User: The target is the WSC domain of glycerotoxin paralog 1 from Glycera tridactyla. Its site consists mostly of loops and strands, and the binder is an antibody Fv.

Target: SLGFCYTGNLGTETVPSAKTKDECVTVCRGQGYYTANIRNSGECFCDNSLPGGPRVDPTKCDEDGSGHSTVYMTNPAYFMSNDQG

Starting binder: VH: EVQLVQSGAEVKKPGSSVKVSCKASGYTFTSYFMHWVRQAPGQGLEWIGEIFPAYGLVKYNQKFKDRATLTVDKSTSTAYMELSSLRSEDTAVYYCARDLDRYEYLGLAVWGQGTLVTVSS VL: DIQMTQSPSSVSASVGDRVTITCKASQSVNDYLAWYQQKPGKSPKLLIYKASNLQSGVPSRFSDSGSGTDFTLTISSLQPEDFATYFCQQYYSSSLTFGGGTKVEIK

Here is the predicted structure of the unmutated complex.
């Protein structure tokens, strides 16, 4: 799924067992969170909201130790419910 | 050329709802956040919220979250803003506006022509 | 929400004058600030993003200085087409807020 790069940590729950974006999304979905947030270093966070910080250049999320996290939606069905004429 | 063309002016009674449309052309509709911003007569600009059309991902100004609903129709490249429980202070020109950039927020580069919504008894 | 306060609310100036407009944020917004121009009856037009970057097609007489809480839009030599209202906007928070506007009137 498409991710967006945000400044700072975006979640309340760190998931140490998830090191990749796919692992982070899977765990956060299984725990019932709407968003999965991962740093390039592999740090994963779950949350139920879009971040409050700025949406920044995606390349910032490719940098280790940058303080930026990529945010993914864990449940694509939420998006489909807003598609209407 | 990138264009956002909005639906026409509306006159509404207090307590009713309005749904304003914004038809996008000239770019990949699903790739950019779309925002809604309003401007009361003689006043400044007020952000209502944003939607990412590919996923229907929304964020609202807390002031409006109980009354505003942002949606899209990807098949017609059209964004919608619905505002319910209208009151006289909702009289304003409502704009749709697109991000400058696909990924990073760098301001609102493309604006619709605006839709005047007048709420009067 | 981050409150954005603009001053002055209006200014009258002659063609060729240097015009400055200030924008103050209630907390630091780093450089996540944009400026817009709006002419009567028209939609806003993006002038500057990320505090210092001119949008395509915007004349170089427009510039911004500042960071954090205090920003200044400068028109170095006012032209007749610059008659408009100017708004700042912060995007440090994804809950976007605008300044109240500054109307620039040409004498």

Where do they meet?

Expert: All structures and binding effects here come from prediction, not from experiments. Numbering is sequential along each chain; binder residues carry HC (heavy chain) or LC (light chain), and unlabelled residues are the target's.

HC Glu50 and HC Asp99 form salt bridges with Arg55. HC Phe33 and HC Phe52 rest against Phe4, while LC Tyr32 covers Pro54 and Val56.

User: What does HC Y105D do? The tyrosine shares a backbone hydrogen bond with Arg55.

Expert: The predicted effect is positive, so this becomes the running best. Aspartate keeps that bond, adds another hydrogen bond and a salt bridge to Arg55, and touches Pro54. The pose shifts, and HC Glu50 loses its bridge. A compact polar side chain probably suits this spot better than a ring.

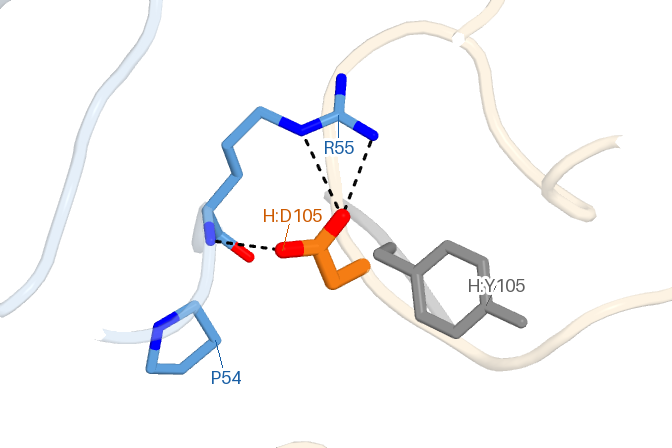
HC Y105D beside Pro54 and Arg55, with the old side chain gray, the new one orange and target residues blue. Dashes in these pictures mark polar contacts in a single prediction; some don't hold up in repeat predictions, and the text doesn't count them.

User: And HC D105H, replacing that partner of Pro54 and Arg55?

Expert: It is predicted to bind worse, so aspartate stays. Histidine retains the backbone pairing but loses the salt bridge, the extra hydrogen bond and Pro54. The returning HC Glu50 bridge apparently cannot compensate.

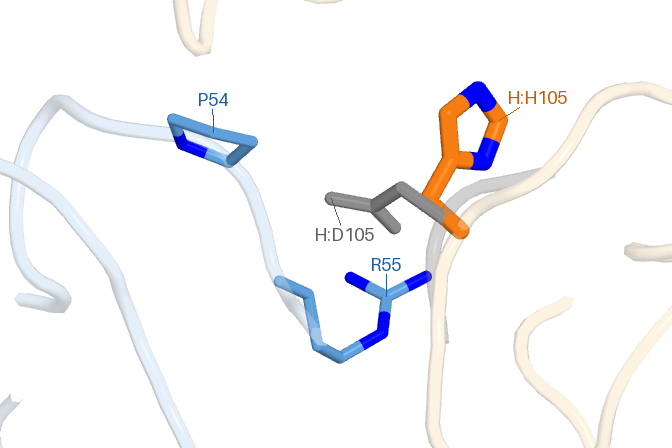
HC D105H beside Pro54 and Arg55.

User: In HC Y103E/E104T, the tyrosine touches Phe4, and the glutamate touches Val56 and the like-charged Asp57. What happens?

Expert: Predicted binding is about level, and neither swap is kept. HC Glu103 meets Pro58, and HC Thr104 meets Arg55 and Val56. Relief from repulsion may offset losing Phe4.

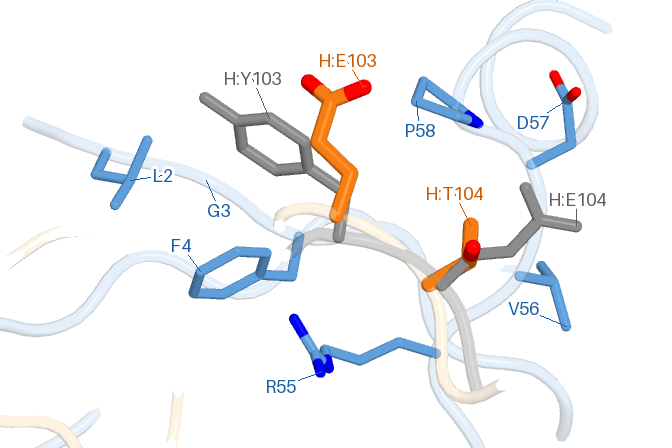
HC Y103E/E104T with Phe4, Val56, Asp57 and Pro58.

User: What about HC Y55V/R102Y/D105E? The tyrosine contacts Met73, Asn75 and Tyr78, the arginine's backbone bonds to Arg55, and the aspartate bridges to Arg55.

Expert: The predicted effect is negative, and the running best stands. Valine misses Tyr78, HC Tyr102 only grazes Leu2 and Phe4, and glutamate makes no salt bridge. A looser hold on Arg55 may be responsible, though no single swap can be blamed.

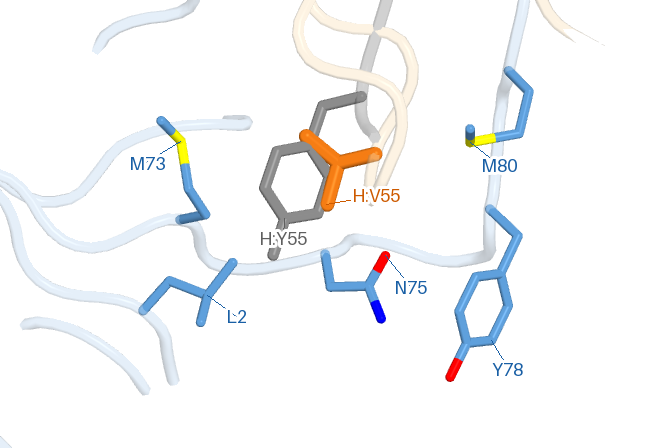
HC Y55V with Met73, Asn75 and Tyr78.

User: How does HC L57I/V58A/R102E fare? The leucine lies against Tyr34, Leu50 and Met73, the valine has no stable contact, and the arginine has that backbone bond.

Expert: This design is predicted to bind better, and all three swaps carry forward. Isoleucine touches only Leu50, alanine makes no lasting contact, and glutamate preserves the bond to Arg55. These contacts don't explain the gain, although negative charge near Arg55 might help.

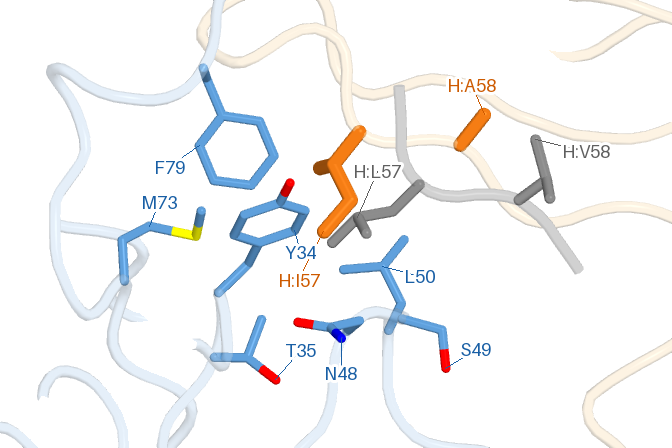
HC L57I/V58A with Tyr34, Leu50 and Met73.

User: The next step is HC Y55R/I57L/E104T. Here the tyrosine touches Leu2 and Met73, the isoleucine Leu50, and the glutamate Val56 and Asp57.

Expert: The prediction hardly moves, so nothing is adopted. In a shifted pose, arginine hydrogen-bonds to the backbones of Asn82 and Asp83, leucine regains Tyr34, and threonine touches just Val56. Reaching the target's tail seems to add little.

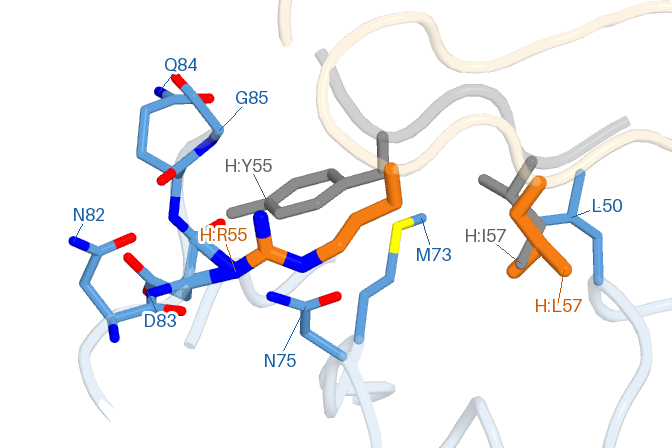
HC Y55R/I57L with Leu50, Met73, Asn82 and Asp83.

User: And HC E104Q with LC Y32H/Y91M? The glutamate sits by Asp57, LC Tyr32 covers Pro54 and Val56, and LC Tyr91 brushes Pro54.

Expert: The predicted effect is neutral, leaving the running best in place. Glutamine removes the charge conflict and bonds to Asp57's backbone, histidine loses Val56, and methionine still brushes Pro54. Gains and losses may cancel.

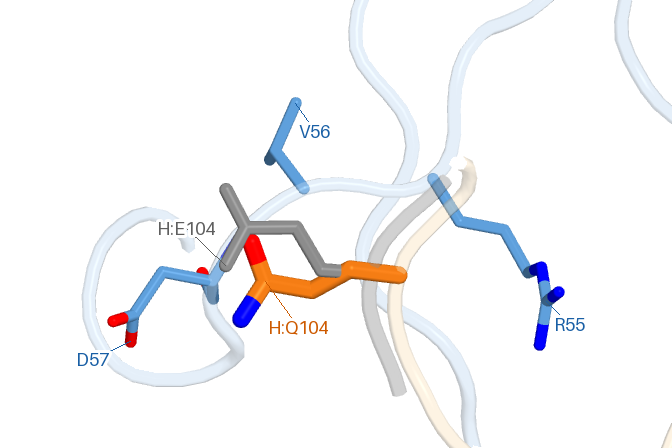
HC E104Q with Arg55, Val56 and Asp57.

User: What of HC Y55E/I57L/E104T? Again the tyrosine meets Leu2 and Met73, the isoleucine Leu50, and the glutamate Val56 and Asp57.

Expert: It is predicted to bind about as well and is set aside. HC Glu55 contacts Met73, Asn75 and Met80, leucine adds Tyr34, and threonine leaves Asp57. Opposite charges at HC position 55 fare alike with the same companion swaps, suggesting that charge matters little there.

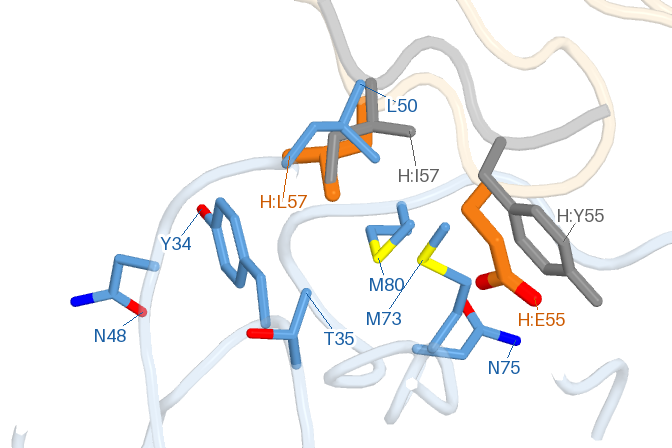
HC Y55E/I57L with Tyr34, Leu50, Met73 and Met80.

User: How about HC Y103D with LC Q55A? The tyrosine touches Phe4, while the glutamine has no consistent target contact.

Expert: Predicted binding is essentially unchanged, so the pair is dropped. Aspartate reaches Pro58 and bonds through its backbone to Arg55. Meanwhile the pose shifts, HC Phe33 loses Leu50 and HC Phe52 loses Leu2, perhaps an even trade.

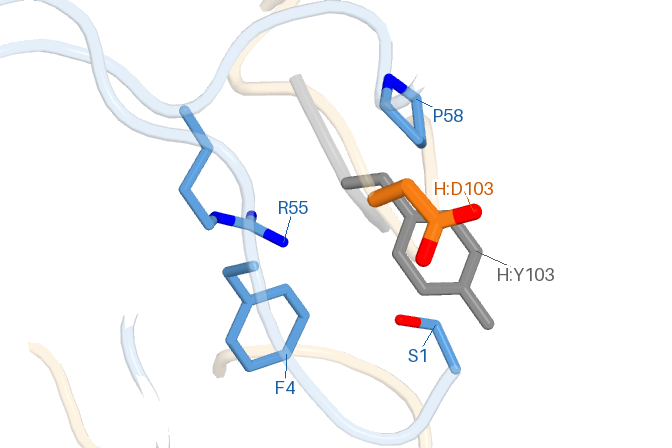
HC Y103D with Phe4, Arg55 and Pro58.

User: Next is HC E104T/D105H with LC Y32W. Together, the old residues line the stretch from Pro54 to Asp57.

Expert: The predicted effect is strongly negative, and the swaps are discarded. No reliable pose emerges, so the new contacts are unknown. HC D105H is unfavorable alone and plausibly contributes, but the other swaps' share is unclear.

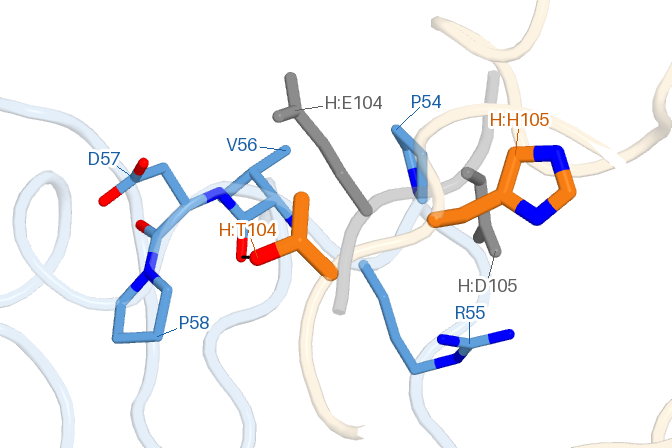
HC E104T/D105H with Pro54 through Pro58.

User: What if HC Y103D comes with LC S95P? The tyrosine rests on Phe4, and the serine makes no stable contact.

Expert: This pair is predicted to bind better and becomes the running best. Aspartate trades Phe4 for Pro58, while proline has no steady partner. Since HC Y103D is neutral alongside LC Q55A, proline may contribute by stiffening its loop, but it is never tried alone.

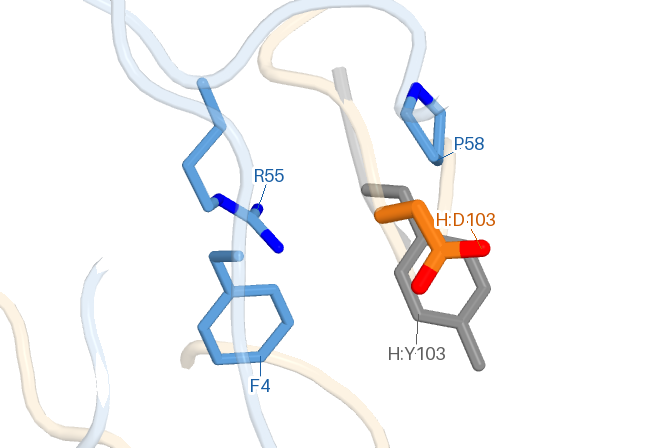
HC Y103D near Phe4, Arg55 and Pro58.

User: And HC Y55F/D103Y? The tyrosine now touches Leu2, Met73 and Pro76, and the aspartate touches Pro58.

Expert: Little changes in predicted binding, and the running best holds. Phenylalanine keeps Leu2 and Met73, exchanging Pro76 for Asn75 and Phe79, while HC Tyr103 spans Phe4 and Pro58. The hydroxyl at HC position 55 looks dispensable, though the swaps could mask each other.

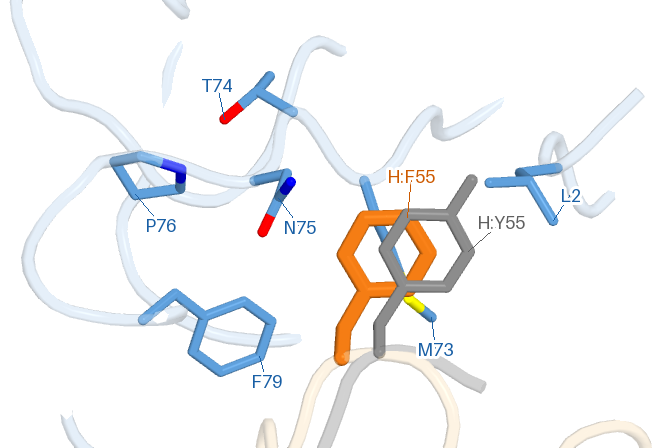
HC Y55F with Leu2, Met73, Pro76 and Phe79.

User: What about HC I57L/D103Y? The isoleucine contacts Leu50, Met73 and Phe79, and the aspartate contacts Pro58.

Expert: Here the predicted effect is negative, so neither is kept. Leucine retains those partners and adds a backbone bond to Asp83, and tyrosine adds Phe4. Elsewhere, HC Tyr55 loses Leu2, LC Tyr32 loses Val56, and LC Ser94 no longer nestles against Gly52, which may outweigh the additions.

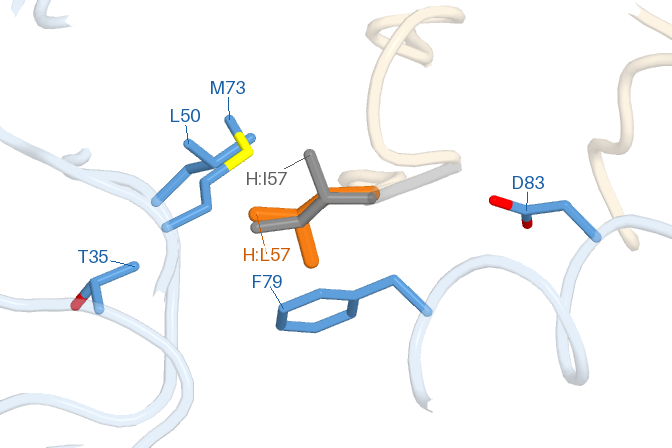
HC I57L with Leu50, Met73, Phe79 and Asp83.

User: What does HC D105Q do? The aspartate touches Pro54 and holds Arg55 by hydrogen bonds and a salt bridge.

Expert: The prediction is roughly even, and aspartate remains. Glutamine keeps the backbone pairing with Arg55, and HC Glu50 resumes its salt bridge as the pose shifts. A charge at HC position 105 therefore seems optional.

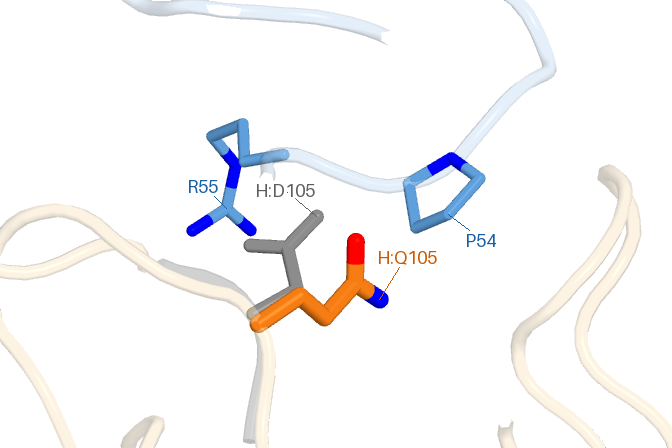
HC D105Q beside Pro54 and Arg55.

User: And HC D105E with LC Y32M/Y91V? The aspartate grips Arg55, LC Tyr32 covers Pro54 and Val56, and LC Tyr91 grazes Pro54.

Expert: It is predicted to bind far worse and is not retained. Glutamate bridges to Arg55 but loses Pro54 and a hydrogen bond, while methionine and valine only skim the target. Poorer packing around Pro54 is a likely cause, though the swaps cannot be separated.

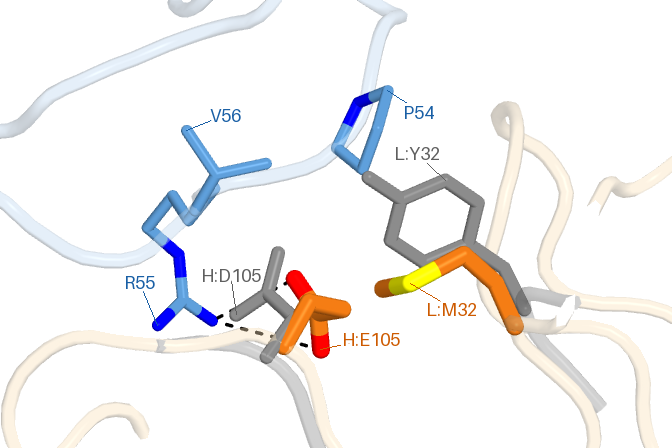
HC D105E and LC Y32M with Pro54, Arg55 and Val56.

User: Which design is best overall?

Expert: The one carrying HC L57I/V58A/R102E/Y103D/Y105D and LC S95P. It is predicted to bind far better than the start, with moderate confidence in the interface.

Final binder: VH: EVQLVQSGAEVKKPGSSVKVSCKASGYTFTSYFMHWVRQAPGQGLEWIGEIFPAYGIAKYNQKFKDRATLTVDKSTSTAYMELSSLRSEDTAVYYCARDLDEDEDLGLAVWGQGTLVTVSS VL: DIQMTQSPSSVSASVGDRVTITCKASQSVNDYLAWYQQKPGKSPKLLIYKASNLQSGVPSRFSDSGSGTDFTLTISSLQPEDFATYFCQQYYSSPLTFGGGTKVEIK

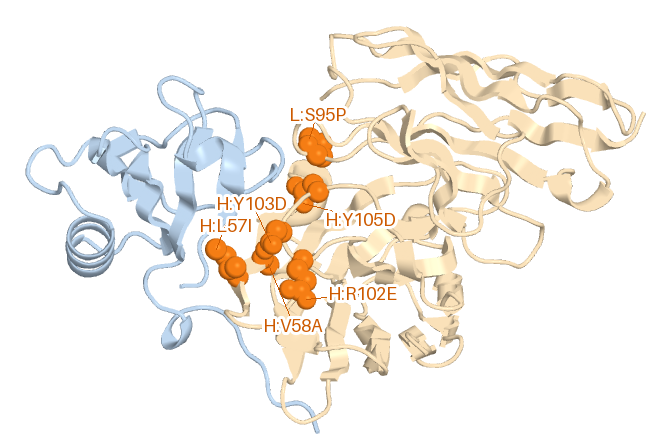
The final complex, with the target pale blue, the binder pale orange and changed side chains as orange spheres.

User: What does this target want from a binder?

Expert: The predictions favor acidic and polar partners around Arg55: salt bridges from HC Asp99 and HC Asp105, plus backbone bonds from HC positions 102 and 105. At HC position 105, aspartate beats tyrosine and histidine, glutamine is tolerated, and glutamate appears only in losing combinations.

They also favor hydrophobic cover, with HC Phe33, HC Phe52 and HC Ile57 across Phe4, Leu50 and Met73, and LC Tyr32 over Pro54 and Val56. HC Ile57, HC Ala58, HC Glu102, HC Asp103 and LC Pro95 are supported only as parts of groups, while HC positions 55 and 104 appear tolerant.

The predictions argue against changing HC Asp105 and LC Tyr32 together, a feature of both large losses, and against chasing extra contacts with the target's tail, which repeatedly come without a predicted gain.